Target, a DUF4911 domain-containing protein from Sandaracinus amylolyticus: MSDTTDGASHVPLGEGLVVRRLRMQPSDIVRLRGILAGYDGLASAHGDRTGVVVLVTTTDREAELDEWLEDVAREIALEVIAE

Starting minibinder, 69 residues: MEFRDFLTEEDLEDFERYYSPDVEGLLRRIFRNVRREKGLSEEEKREEFRRMFRALIRFLKEEGLEPIQ

Predicted starting complex, target first:
């Protein structure tokens, strides 16, 4: 039982899935989803009651998702949350 | 053949609850990845897809996450 809370959720997604958590203005979430829609299944986007946006993708696209987030951060103020 | 064929009726209820176009896209990607794995039987691929699907759903449920409108 190695890592119950190490920057992903406490629920493991298995080796095939990775998660990124974002803090951003709620008004920008629609724009984020619109941009994401242009990237053919790159990730799914989810929200919680506190306004955190959670992105899930497959392991083989982890680097692509991180690159995408860097590009999006140039247009939308967002913070990738550690853990 | 499509990923819904690998899901039980209970799984499909969860899929409908958490449905969005981007979740569907992600699941199609996962399905393709699983189908391409070498060294697995068809039943092993079905079990692998179900495990990944259920891990996603469990994560969403436990984190209180909802499809973004």
């Amino acid at each position: 039982m190695s890592d119950t809370t190490d920057g992903a959720s406490h629920v493991p997604l298995g080796e095939g899935l990775v998660v990124r958590r974002l803090r951003m203005q709620p008004s920008d979430i629609v724009r984020l989803r619109g941009i994401l829609a242009g990237y053919d299944g790159l990730a799914s986007a989810h929200g919680d009651r506190t306004g955190v946006v959670v992105l899930v993708t497959t392991t083989d696209r982890e680097a692509e998702l991180d690159e995408w987030l860097e590009d999006v951060a140039r247009e939308i103020a967002l913070e990738v949350i550690a853990e | 053949m499509e990923f819904r064929d690998f899901l039980t009726e209970e799984d499909l209820e969860d899929f409908e609850r958490y449905y969005s176009p981007d979740v569907e896209g992600l699941l199609r990607r996962i399905f393709r990845n699983v189908r391409r794995e070498k060294g697995l039987s068809e039943e092993e691929k079905r079990e692998e897809f179900r495990r990944m699907f259920r891990a996603l759903i469990r994560f969403l449920k436990e984190e209180g996450l909802e499809p973004i409108q």

The site centered on the target's strands, including V19, S44 to G47, V54 and V56, bordered by a helix bearing I29 and R33 and by charged loops. The binder covered it with helices 2 and 3 and its C-terminal tail. Nothing was made or assayed; structures and binding outcomes alike were computed. Each step edited the template, meaning the best design so far.

## Step 1: M52E, E62R

In binder helix 3, M52 grazed target G16 and L17, while E62 had no lasting contact. Bottom line on the pair: much poorer predicted binding, so neither was kept. E52 met target G14 and hydrogen-bonded to the E15 backbone. A carboxylate beside that acidic loop may have been unfavorable, although this step alone could not separate the edits.

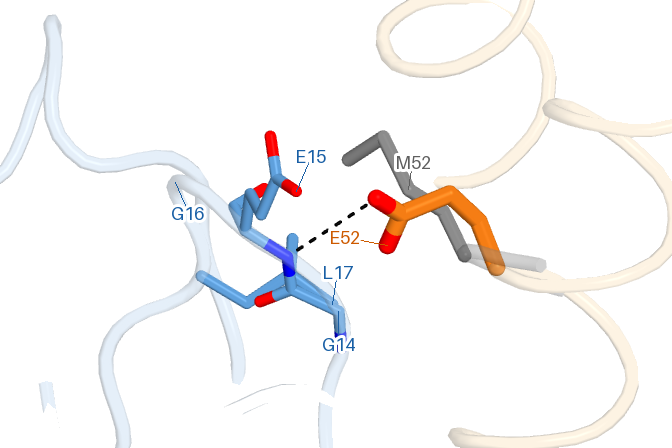
M52E near target G14 to L17, with the old side chain gray, the new one orange and target residues blue. These views use one predicted model apiece and draw its polar contacts as dashes; the text goes by what most predictions agree on, which may be fewer bonds.

## Step 2: F59W, L65Q

Binder F59, in helix 3, rested on target V19, V54 and V56; L65, in the tail, lay against target H46, D48 and V54. The verdict on this variant: strongly destabilizing for predicted binding, and discarded. It could not be docked reliably. The larger indole may have crowded the valines, or glutamine may have weakened the tail's nonpolar contact.

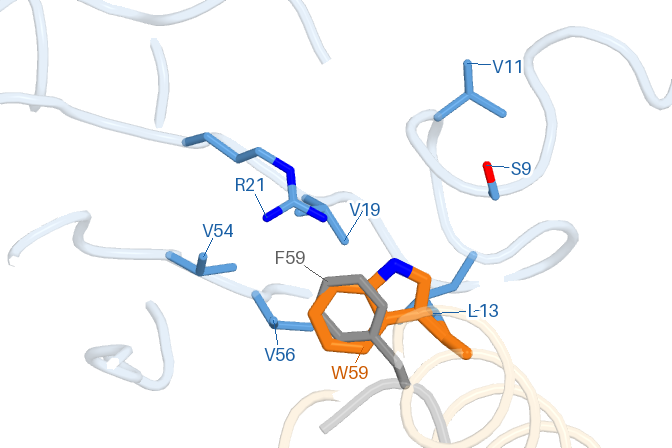
F59W with target V19, R21, V54 and V56.

## Step 3: L26F, L60I, L65R

Binder L26 (helix 2) touched target S44, L60 (helix 3) touched target H46, and L65 covered target H46, D48 and V54. What the variant did to modelled binding was reduce it sharply; the template stood. F26 spread across target L17, A43, S44, T57 and T58, I60 kept H46, and R65 shifted to G47 and D48. Binder R29 gained hydrogen bonds, but binder V23 and L56 lost their contacts, suggesting that the helices sat less well.

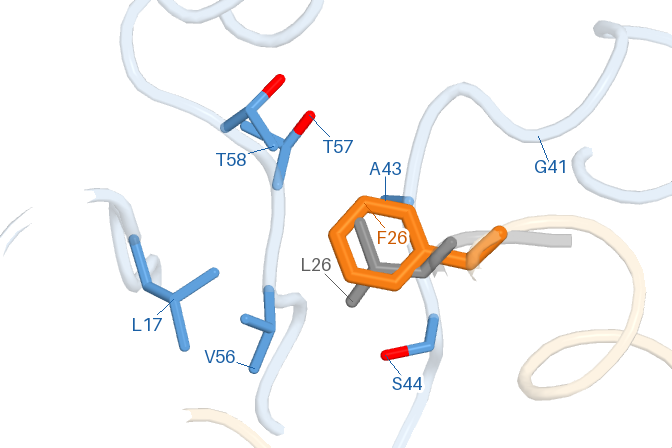
L26F among target L17, A43, S44, T57 and T58.

## Step 4: F59A

This edit removed the binder ring that covered target V19, V54 and V56. Bottom line on F59A: far poorer predicted binding, and no change of template. No dependable bound arrangement emerged. A methyl group presumably could not span the valine patch, pointing to F59 as a hydrophobic anchor.

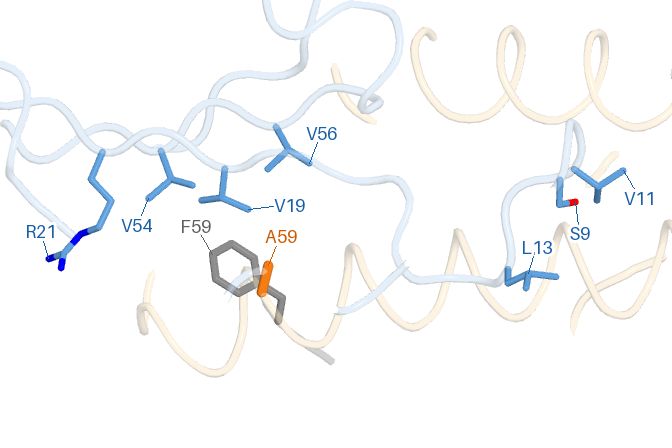
F59A with target V19, V54 and V56.

## Step 5: E62I

Binder E62, which had no stable partner on the target, became isoleucine. The computed verdict was roughly neutral for binding, and the edit was dropped. I62 found no partner either, so its nonpolar surface probably went unused.

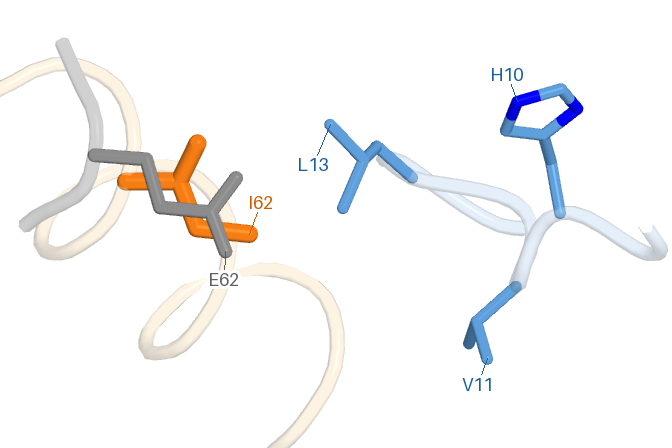
E62I near target H10, V11 and L13.

## Step 6: E62R

The same unengaged binder glutamate became arginine. Relative to the template, this improved predicted binding, and E62R was carried forward. R62 made no lasting contact, but binder A55 now met target E15, and binder L65 reached target G47. Positive charge may suit this acidic target at a distance, though the contacts did not establish that. The result also implicated M52E in the loss at step 1.

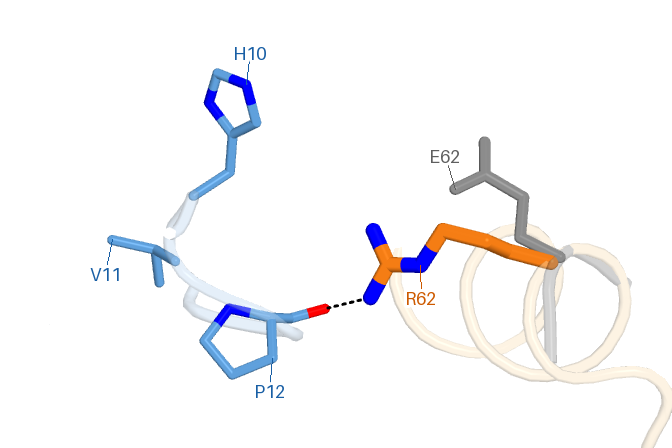
E62R near target H10, V11 and P12.

## Step 7: D22Y

Binder D22, in helix 2, formed a salt bridge with target R33, touched S44 and hydrogen-bonded to the A45 backbone. Bottom line on D22Y: poorer predicted binding, so aspartate stayed. Y22 lay against target R33, L36, A37 and S44 and bonded to the R33 backbone, while binder I68 traded its hydrogen bond from target R33 to A45. The broader contact apparently did not repay the loss of aspartate's polar interactions.

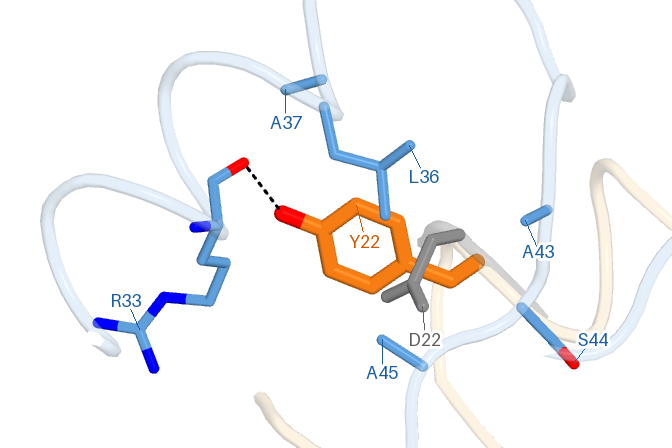
D22Y among target R33, L36, A37, S44 and A45.

## Step 8: E63W

Binder E63, in helix 3, was salt-bridged to target R21. The verdict on tryptophan here: about neutral for predicted binding, and not adopted. W63 held no steady contact; binder L65 left target H46, and binder N33 gained a hydrogen bond to target D60. The salt bridge seemed dispensable, or its loss was offset elsewhere.

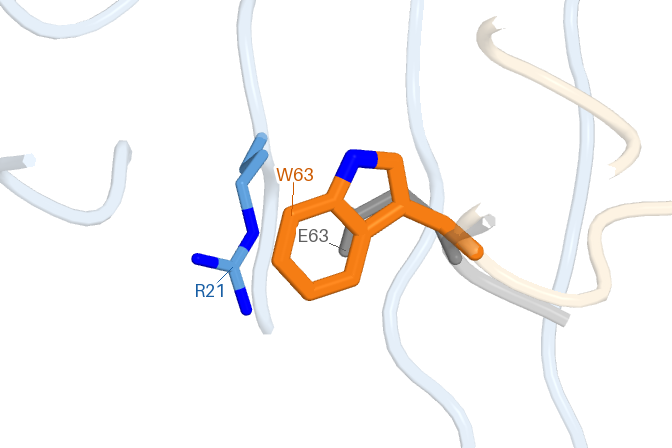
E63W beside target R21.

## Step 9: L60F

Binder L60 sat against target H46. What phenylalanine did to modelled binding was reduce it greatly, so leucine remained. F60 still touched H46, but the binder's L26, M52 and L65 lost contact with target S44, G16 and G47, respectively. The larger ring probably wedged the surfaces out of register.

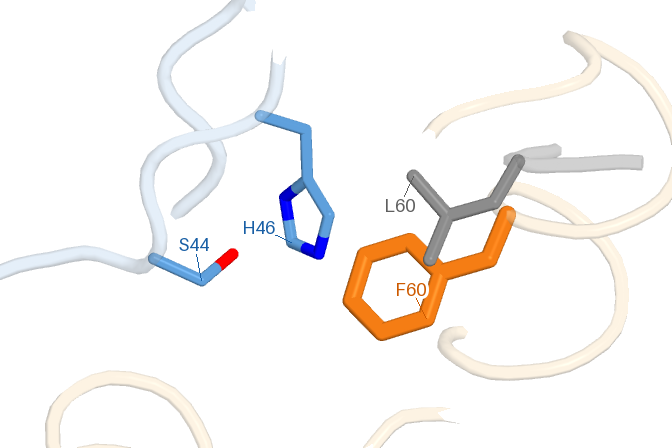
L60F beside target S44 and H46.

## Step 10: G25Q, R29V, M52N

In binder helix 2, G25 skimmed target G41, and R29 bridged to target D40 while lying against the like-charged R61. Binder M52 rested on target E15, G16 and L17. Bottom line on the trio: much poorer predicted binding, and none was kept.

Q25 made only glancing contacts, V29 touched target D40 and G41, and N52 moved to target L13 and the G14 backbone. Binder R32 picked up a bridge to D40, but binder R51 lost its bridge to target E15. A polar residue at 52 may again have unsettled that loop, although no edit was isolated.

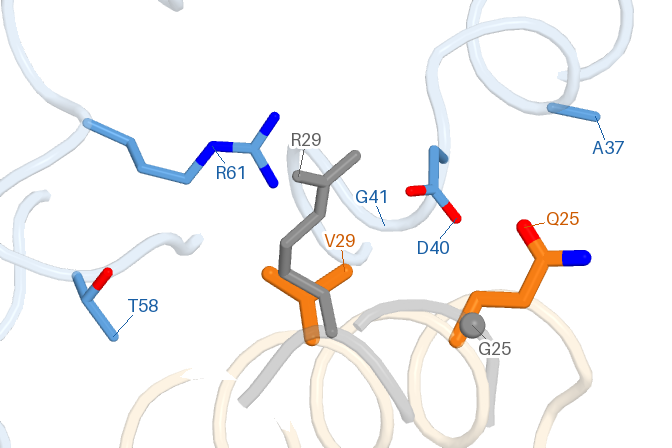
R29V and G25Q near target A37, D40, G41 and R61.

## Step 11: L60H

Binder L60, the neighbor of target H46, became histidine. The computed verdict: strongly destabilizing for binding, leaving the template as it was. H60 touched and hydrogen-bonded to H46, and binder R29 gained polar contacts. However, binder V23 and L26 left target S44, and binder R51 lost target E15. Together with step 9, this suggested that a flat ring fits here less well than leucine, whatever its polarity.

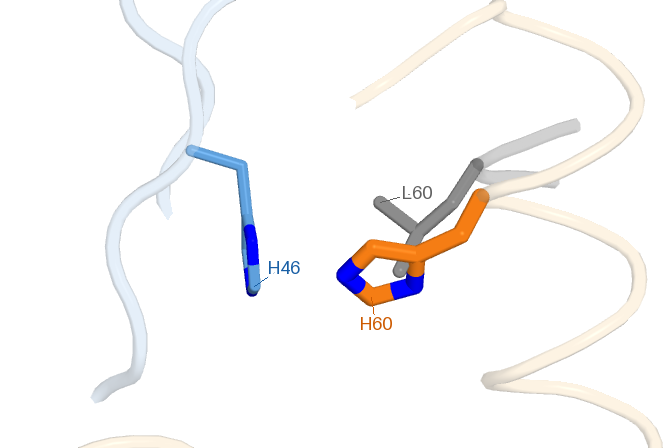
L60H beside target H46.

## Step 12: D22W, L26S, I68M

Binder D22 engaged target R33, S44 and A45, and L26 touched target S44 and V56. In the binder's tail, I68 nestled among target I29, R33, A45, H46, G47 and V53. Relative to the template, the variant cut predicted binding severely and was discarded. Its position on the target was too uncertain to assign contacts. Disturbing three interface residues together was probably too much, but their shares remained unknown.

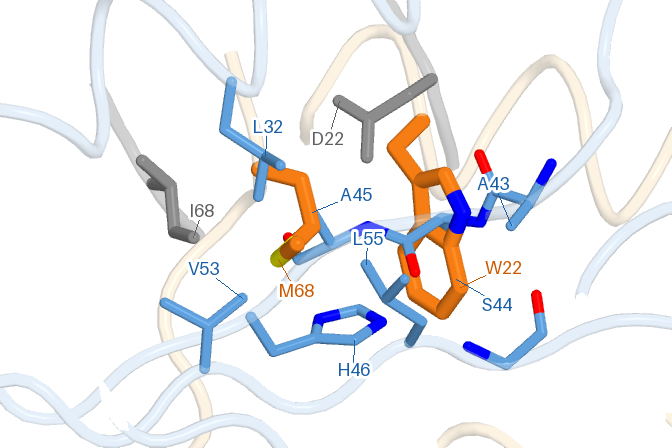
I68M and D22W near target S44, A45, H46 and V53, with the variant laid onto the earlier design's pose.

## Step 13: E2S, D11E

Neither binder E2, in the N-terminal loop, nor D11, in helix 1, held a contact with the target. Bottom line on these edits: improved predicted binding, and both joined the template. The new residues also stayed off the interface, while binder R29 gained a hydrogen bond to the target's G41 backbone. The contacts did not explain how these remote edits helped.

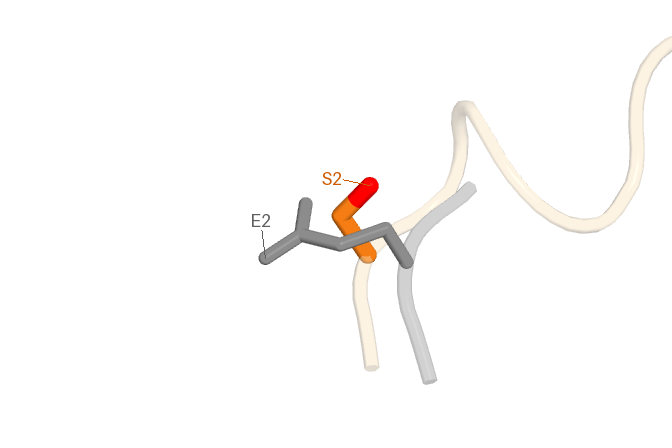
E2S, with no target residue close enough to draw.

## Step 14: E63A, E66T

Binder E63 paired with target R21, and tail residue E66 shared a backbone-to-backbone hydrogen bond with target G47. The verdict on this pair: heavily destabilizing for predicted binding, and not retained. A63 lost the salt bridge, while T66 kept the backbone bond. Because losing that bridge had been tolerated in step 8, it was an incomplete explanation. Branched threonine might have strained the tail, but it was not tried alone.

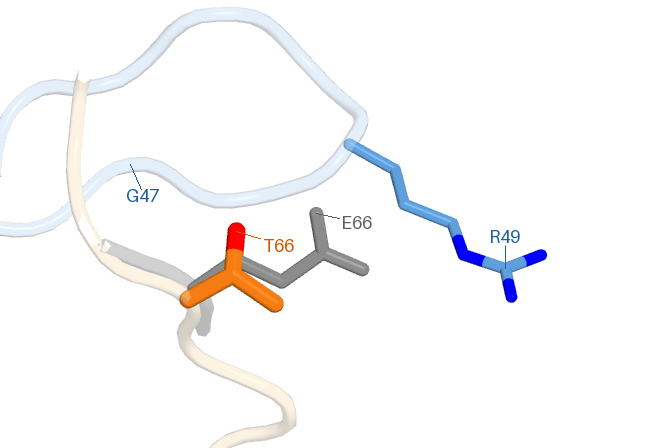
E66T beside target G47 and R49.

## Step 15: L65N, E66W, I68Y

All three edits fell in the binder's tail, where L65 covered target H46, D48 and V54, E66 bonded to target G47, and I68 filled the hollow around target I29 and V53. What the variant did to modelled binding was reduce it steeply; the template stood. N65 disengaged, W66 took over target H46 and V54 while bonding to G47, and Y68 touched only target R49. The tail had apparently rearranged, and vacating the hollow was a plausible cost.

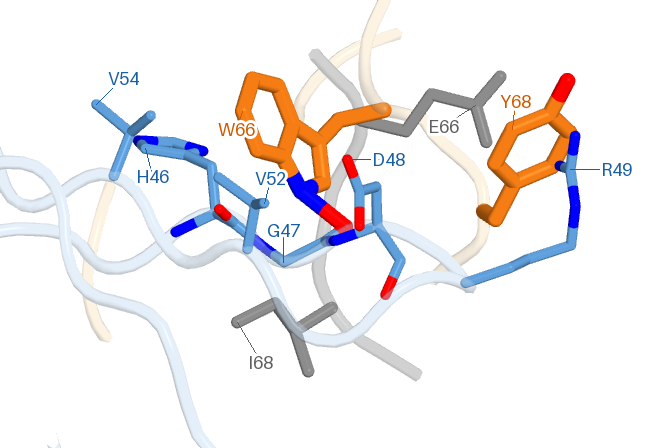
I68Y and E66W near target H46, G47, R49 and V54, with the old binder laid onto the new pose.

## Step 16: L56R, F59S, L65Y

Binder L56, in helix 3, touched target V56; F59 covered target L13, V19 and V54; and L65 met target H46, D48 and V54. Bottom line on this set: far poorer predicted binding, so it was dropped. No trustworthy complex resulted. Charged and polar groups facing the valines likely undid the hydrophobic center, in keeping with step 4.

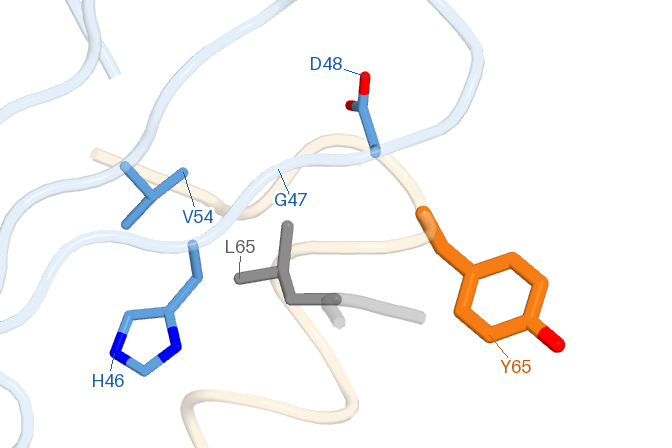
L65Y near target H46, G47, D48 and V54, with the variant laid onto the earlier design's pose.

## Step 17: Y19R, N33E, E48R

Binder N33, in helix 2, brushed target D60; binder Y19 (loop) and E48 (helix 3) had no persistent contacts. The computed verdict was stabilizing for binding, and all three edits entered the template. E33 formed a salt bridge with target R61 despite the nearby negative D60. Binder R19 and R48 stayed unengaged, and binder M52 lost target L17. The new bridge may have helped, as may the greater net positive charge; their effects were not separated.

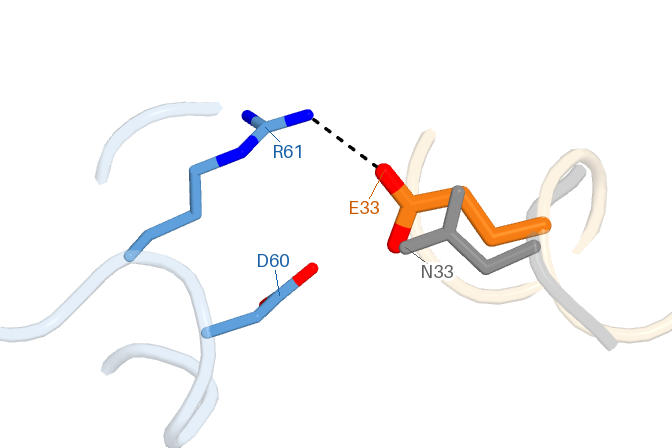
N33E beside target D60 and R61.

## Step 18: G25D

Binder G25 lay just within reach of target D40 and G41. Relative to the template, aspartate did essentially nothing to predicted binding and was not kept. D25 only grazed G41, while binder L26 regained target S44 and binder R32 bridged to target D40. Position 25 was probably too peripheral for this edit to matter.

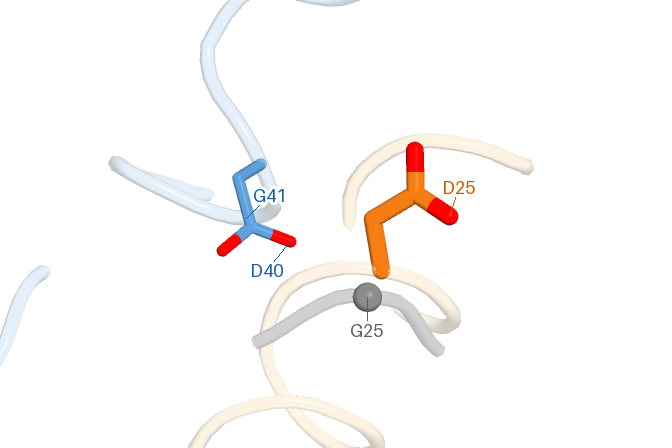
G25D near target D40 and G41.

## Final design

The best design was the template from step 17, carrying E2S, D11E, Y19R, N33E, E48R and E62R. It was predicted to bind far better than the start, with a confidently modelled interface.

Final sequence: MSFRDFLTEEELEDFERYRSPDVEGLLRRIFREVRREKGLSEEEKRERFRRMFRALIRFLKREGLEPIQ

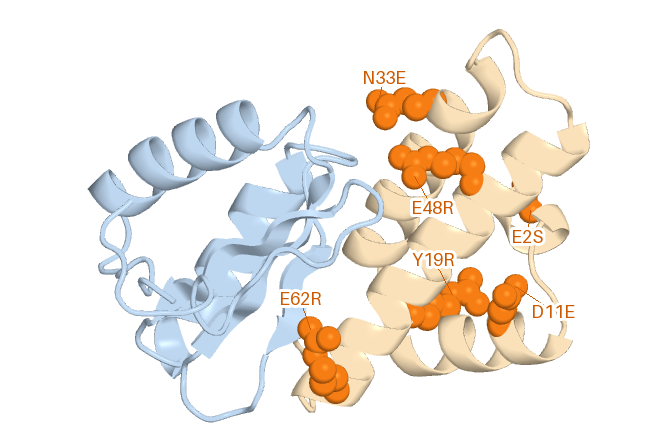
The final complex, with the target pale blue, the binder pale orange and side chains that differ from the start as orange spheres.

## What the target favored

The predictions favored keeping the binder's hydrophobic center: phenylalanine at 59 over target V19 and V54, and leucine at 60 against target H46. Single edits supported both, along with aspartate at 22, which bonded to the target's A45 backbone. Combined edits more tentatively supported binder leucines at 56 and 65, isoleucine at 68, and a tail whose E66 backbone paired with target G47.

The predicted gains came at the rim and beyond, mostly alongside added positive charge. In the final model, binder R28, E33, R51 and E63 paired with target D40, R61, E15 and R21, respectively, so local charge matching still appeared relevant. The predictions argued against shrinking binder F59, placing rings at 22 or 60, putting glutamate at 52, or remodelling the tail wholesale. They favored preserving the central fit and adjusting the charges around it.